Student: Which surface of 5-hydroxyisourate hydrolase does this 69-residue minibinder cover?

The target is MSRSHITTHVLDTGTGRPAVGVSARLDRQTPDGWQEVAEGTTDDDGRITSLGPEALEAGTYRIDFETGSYFAAANTETFFPSVSLIFELTDPAQHYHVPLLISPFAYSTYRGS

The starting binder is QITINFNASSPEIIDQLERIVEEHGRIADGLRSAVEDFIDDYRRNGGIDDETVVEIAKELFEVIERLLQ

Predicted structure:
């Protein structure tokens, strides 16, 4: 089974469990603004492995995570209505894993592969 | 009690984090999976810098420590 060129994994660091059911949207930057590439939702492992095509062009991409809705469903107040990560896909031969560690008042990310 | 020496080199921090995950079967699969992703990402030629290793490893360790208490 193949995976999308961009993948992510969302961990809820407050609970220590995967963040299940987090919606995300992937966009690519164009001269006219952002163009939607894909939408996805984290699975029972907190992963999105099908977020757009298996091969993407080099460019600037954005993932918008609906983390506010995730915490709201858990009756948890958060500072962030959403988290938006903008990053460069510079080498289309590489895979890009863009994980997100979230808690109600902080988040972290790093570039994985 | 578990501990990690965060003044060590990045490979040593990663090795310590891996040992903790391997030695503690009580860590839930989802957390273990996130830690293993991070370790694997570091070891691939993806270029996680030393400051990021310290920052992410500390965050993951704090979660593990809370759950093992």
């Amino acid at each position: 089974m193949s995976r999308s060129h961009i993948t992510t994994h969302v961990l809820d660091t407050g609970t220590g469990r995967p963040a299940v059911g987090v919606s995300a949207r992937l966009d690519r930057q164009t001269p006219d603004g952002w163009q939607e590439v894909a939408e996805g939702t984290t699975d029972d492992d907190g992963r999105i492995t099908s977020l757009g095509p298996e091969a993407l062009e080099a460019g600037t991409y954005r993932i918008d995570f609906e983390t506010g809705s995730y915490f709201a469903a858990a009756n948890t107040e958060t500072f962030f209505p959403s988290v938006s990560l903008i990053f460069e896909l510079t080498d289309p031969a590489q895979h890009y894993h863009v994980p997100l560690l979230i808690s109600p008042f902080a988040y972290s990310t790093y570039r994985g592969s | 009690q578990i501990t990690i020496n965060f003044n060590a080199s990045s490979p040593e921090i990663i090795d310590q984090l891996e040992r903790i995950v391997e030695e503690h079967g009580r860590i839930a699969d989802g957390l273990r999976s996130a830690v293993e992703d991070f370790i694997d990402d570091y070891r691939r030629n993806g270029g996680i810098d030393d400051e990021t290793v310290v920052e992410i490893a500390k965050e993951l360790f704090e979660v593990i420590e809370r759950l093992l208490q």

Tutor: It covers a patch of strands bearing the target's His9, Leu11, Arg47, Leu101 and Ser108, along with loops carrying Thr13 and Tyr110 through Ser113. The binder meets it mainly with helices 2 and 3. All the structures and binding outcomes here are predicted rather than measured.

Student: Taking the best design so far as our baseline, what does E59Y do?

Tutor: It brings a large predicted loss. Glu59, on binder helix 3, rests against target Thr13 and Leu101 and hydrogen-bonds to Ser108. With tyrosine, the binder has no reliable placement, perhaps because the ring fits this polar spot poorly.

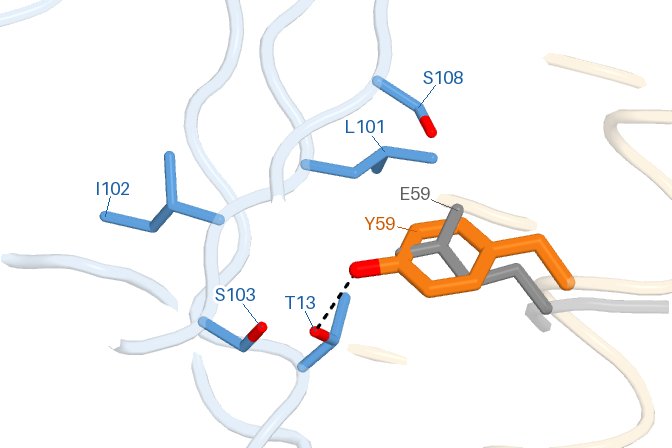
E59Y near target Thr13, Leu101 and Ser108, with the old side chain gray, the new one orange and target residues blue. The close-ups each come from a single predicted structure, whose polar contacts are dashed; the discussion ignores those that don't recur across predictions.

Student: What about L31Y, on helix 2?

Tutor: The modelled interaction gets much weaker. Tyrosine keeps leucine's contact with target Leu11 and adds Gly16, but binder Phe38 and Asp41 lose their hydrogen bonds to target Tyr110. The larger side chain may disturb how the helix sits.

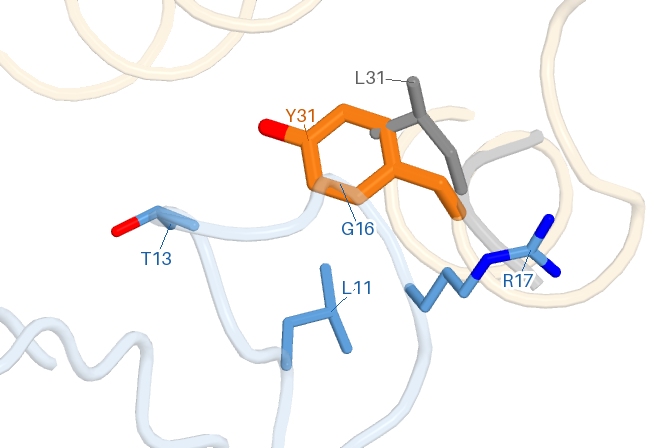
L31Y beside target Leu11 and Gly16.

Student: And I56L, on helix 3?

Tutor: That mutation is expected to reduce affinity. Isoleucine touches target Leu101 and Tyr110, whereas leucine reaches only Tyr110. The side chains are equal in size, so the position of the branch probably matters.

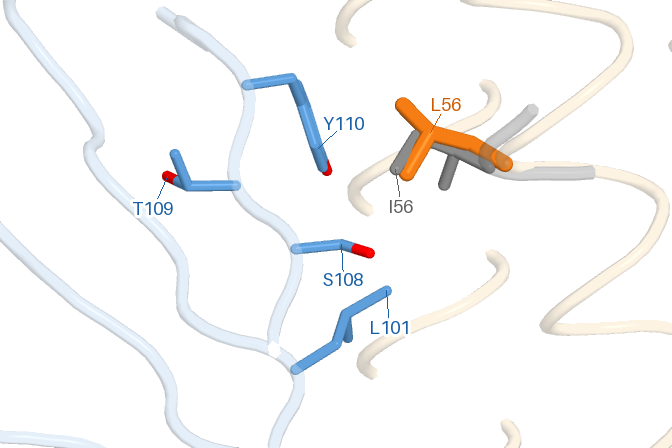
I56L beside target Leu101 and Tyr110.

Student: How does D41N+E59W fare?

Tutor: This candidate is a large predicted loss. Asp41, on binder helix 2, normally hydrogen-bonds to target Tyr110 and the Ser113 backbone. With both acids replaced, no dependable binding arrangement emerges, and neither mutation can be blamed alone.

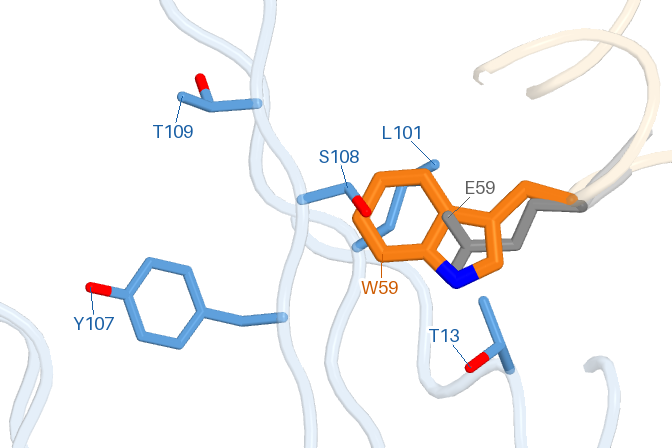
E59W, laid onto the earlier design's pose, near target Thr13, Leu101 and Ser108.

Student: What happens with A34F, on helix 2?

Tutor: The modelled interaction gets stronger, and this becomes the baseline. Alanine touches only target Leu11, while phenylalanine spreads across His9, Val10, Leu11, Pro99 and Leu101, apparently filling a largely hydrophobic space. Elsewhere, binder Leu60 takes over from Ile56 against target Leu101, and binder Phe38 loses its backbone hydrogen bond to target Tyr110.

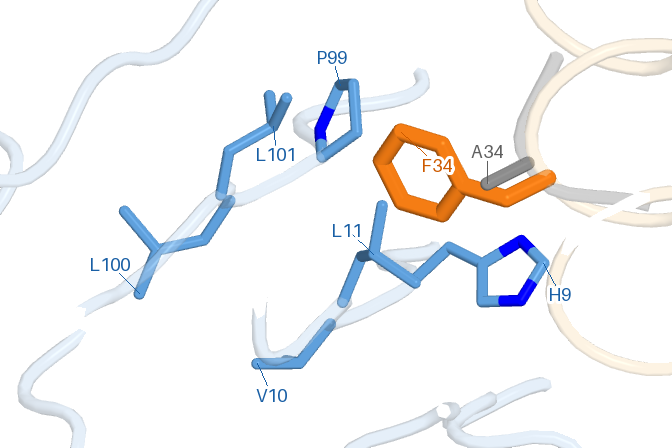
A34F among target His9, Val10, Leu11, Pro99 and Leu101.

Student: From there, what does F34M+L67Y do?

Tutor: It is expected to reduce affinity sharply. Methionine keeps target His9, Val10 and Leu11 but misses Pro99 and Leu101. On helix 3, the tyrosine only grazes target Gly16, where leucine sits snugly. Binder Arg44 and Arg66 also lose hydrogen bonds to target Ser113 and Gly14, respectively. Either mutation could be responsible.

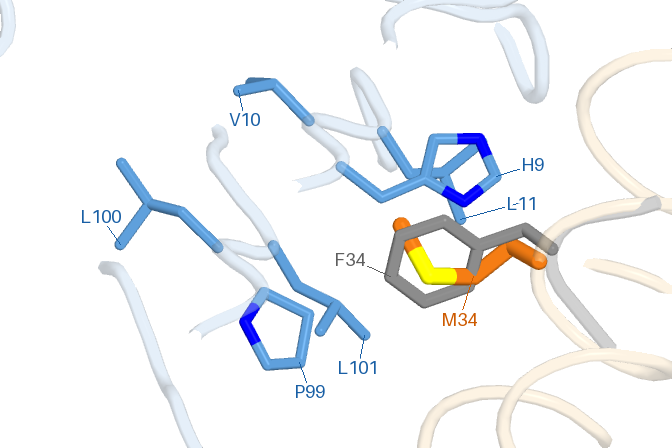
F34M among target His9, Leu11, Pro99 and Leu101.

Student: How about V63K, on helix 3?

Tutor: A large predicted loss follows. Lysine keeps valine's contact with target Thr13 and even hydrogen-bonds to its backbone. However, binder Phe34, Arg44 and Leu60 lose their contacts with target Val10, Ser113 and Leu101, respectively. Accommodating a long, charged chain seems to cost more than the new bond returns.

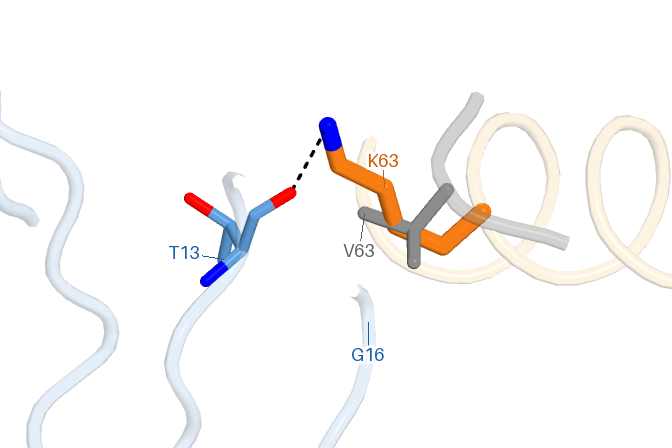
V63K beside target Thr13 and Gly16.

Student: And F38M, on helix 2?

Tutor: Predicted affinity is about the same, so the baseline keeps Phe38. Methionine also lies against target Tyr110, suggesting that a flexible hydrophobic chain can stand in for the ring, although some packing elsewhere slips.

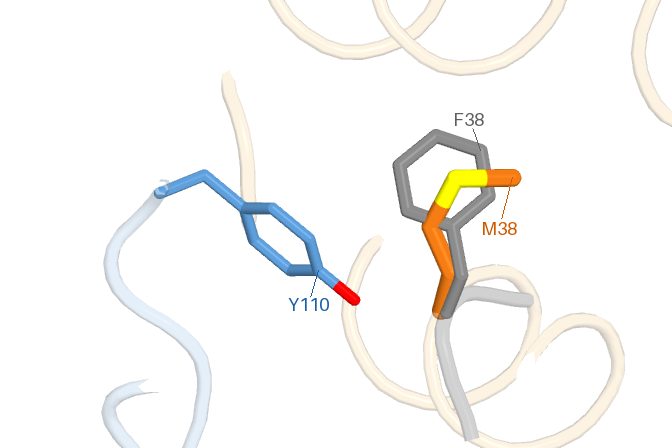
F38M beside target Tyr110.

Student: What comes of V63N+L67Y?

Tutor: The modelled interaction gets far weaker. Asparagine touches target Leu11 and Gly16 as well as Thr13, and position 67 trades target Gly16 for Arg17. Meanwhile, binder Leu60 leaves target Leu101, and binder Arg66 loses its bond to the target's Gly14 backbone. Burying a polar amide may be costly, but the mutations' effects cannot be separated.

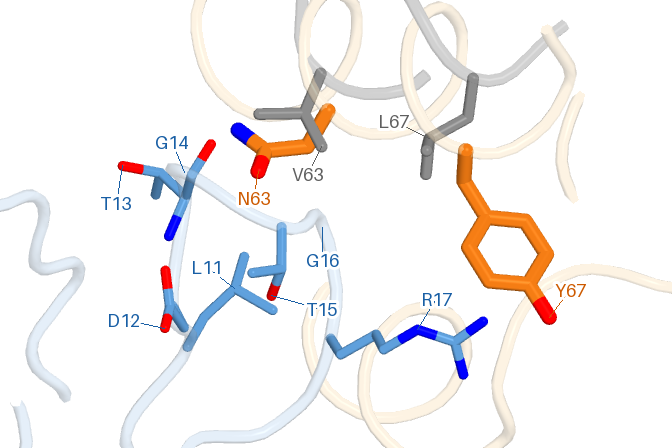
V63N+L67Y near target Leu11, Thr13, Gly16 and Arg17.

Student: What does E59F do?

Tutor: It is expected to reduce affinity greatly. Phenylalanine merely brushes target Leu101, giving up glutamate's contact with Thr13 and its hydrogen bond to Ser108. The ring has no polar group to offer that serine's hydroxyl.

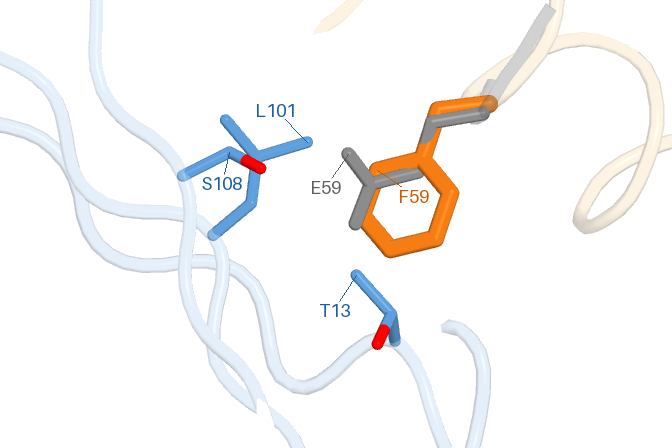
E59F near target Thr13, Leu101 and Ser108.

Student: And F38H?

Tutor: The predicted loss is large. Phenylalanine leans on target Tyr110, but the histidine candidate cannot be placed with confidence. Since methionine is tolerated here, hydrophobic character seems to count for more than having a ring.

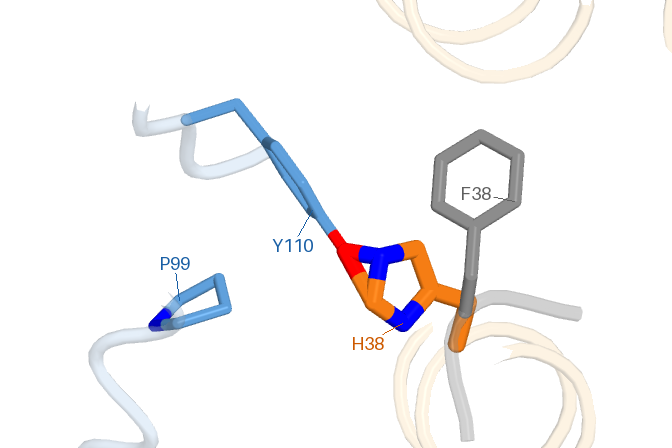
F38H near target Pro99 and Tyr110.

Student: How does R44K+E59N compare?

Tutor: The modelled interaction holds roughly steady, and neither mutation is carried forward. On helix 2, lysine replaces arginine's hydrogen bond to target Ser113 with a bond to that residue's backbone. Asparagine loses target Thr13 but retains Leu101 and the Ser108 hydrogen bond. That suggests binder position 59 needs the bond more than the negative charge.

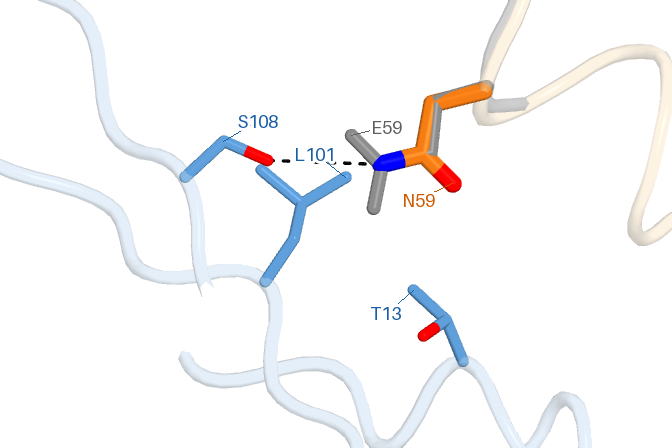
E59N near target Thr13, Leu101 and Ser108.

Student: What about D37E+G47H?

Tutor: The pair is expected to enhance affinity, and both mutations join Phe34 in the baseline. Asp37, on binder helix 2, hydrogen-bonds to target His9 and forms a salt bridge with target Arg47. The longer glutamate keeps both, adds a hydrogen bond to target His97 and nestles against both histidines.

In the binder's loop, Gly47 has no lasting contact, whereas His47 lies against target Arg111 and hydrogen-bonds to it. Binder Asn45 also gains a bond to target Ser113, though binder Asp41 stops packing against target Tyr110. Extra reach plausibly helps at both sites, but neither mutation earns the credit alone.

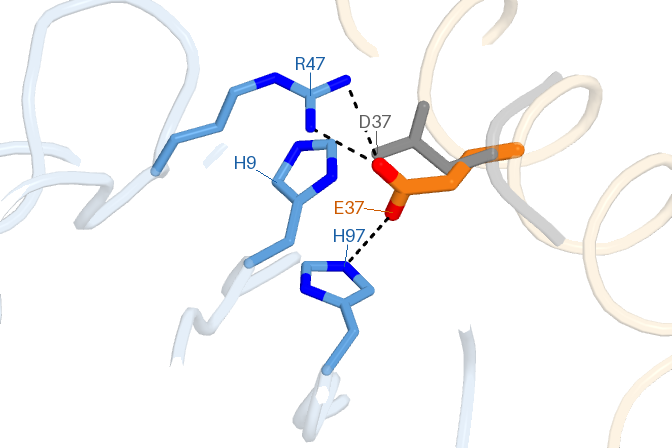
D37E among target His9, Arg47 and His97.

Student: And S10A, on helix 1?

Tutor: Predicted binding is essentially unchanged, so the baseline keeps its serine. Neither side chain makes a persistent contact with the target.

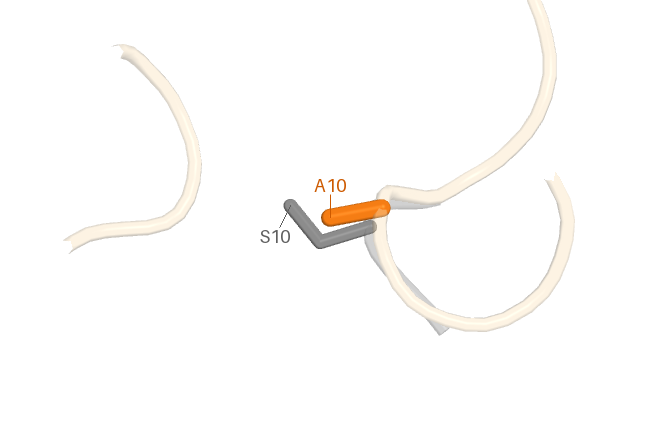
S10A, with no target residue near enough to draw.

Student: What happens with E59R+L60H?

Tutor: The modelled interaction becomes much weaker. Neither new residue on helix 3 engages the target steadily, so their contacts with target Thr13, Leu101 and Ser108 disappear. The binder shifts, and its Phe34 loses target Pro99 and Leu101. Charge reversal, loss of a hydrophobic side chain, or both could be the cause.

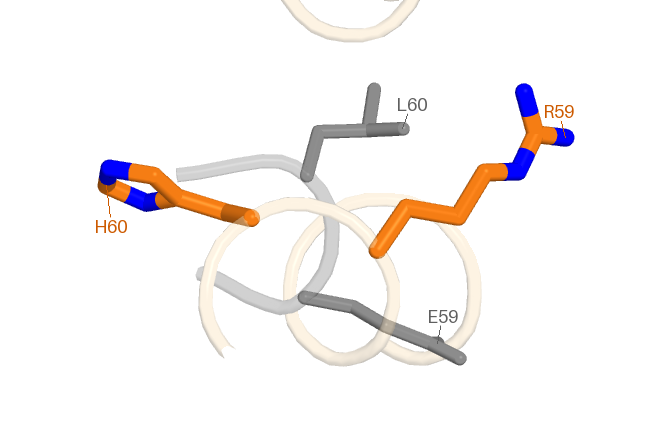
E59R+L60H, with the old binder laid onto the new pose and no target residue near enough to draw.

Student: How does E59L+L60A fare?

Tutor: It gives a large predicted loss. Leucine preserves the packing against target Thr13 and Leu101 but cannot hydrogen-bond to Ser108, and alanine falls short of Leu101. A new contact between binder Thr52 and target Tyr110 apparently does not compensate. This fits a need for the serine bond, though the shortened position 60 may contribute too.

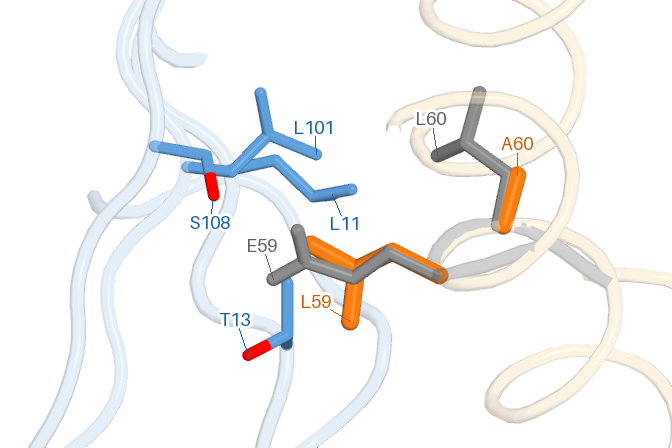
E59L+L60A near target Leu11, Thr13, Leu101 and Ser108.

Student: Which design comes out best overall?

Tutor: The one carrying A34F+D37E+G47H, a large predicted gain over the start, with a confidently modelled interface.

Its sequence is QITINFNASSPEIIDQLERIVEEHGRIADGLRSFVEEFIDDYRRNGHIDDETVVEIAKELFEVIERLLQ

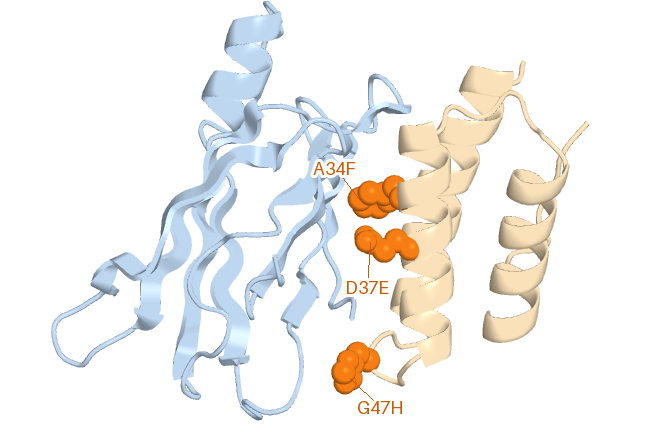
The final complex, with the target pale blue, the binder pale orange and the side chains from A34F+D37E+G47H as orange spheres.

Student: So what does this target want from a binder?

Tutor: The predictions favor a hydrophobic center with polar partners around it. At binder position 34, they favor an aromatic ring spanning target His9, Leu11, Pro99 and Leu101. Binder Leu31, Ile56, Leu60 and Val63 supply aliphatic packing, while phenylalanine or methionine at 38 covers target Tyr110.

Among the polar positions, they favor glutamate or possibly asparagine at binder 59, bonding to target Ser108. They also favor binder Glu37, reaching target His9, Arg47 and His97, together with binder His47 against target Arg111. Binder Asp41 and Asn45 hold target Ser113.

They argue against aromatic rings at binder 59, tyrosine at 31, histidine at 38, leucine at 56 and lysine at 63. As positions 31 and 63 suggest, an extra local contact is a poor trade when it loosens the rest of the interface.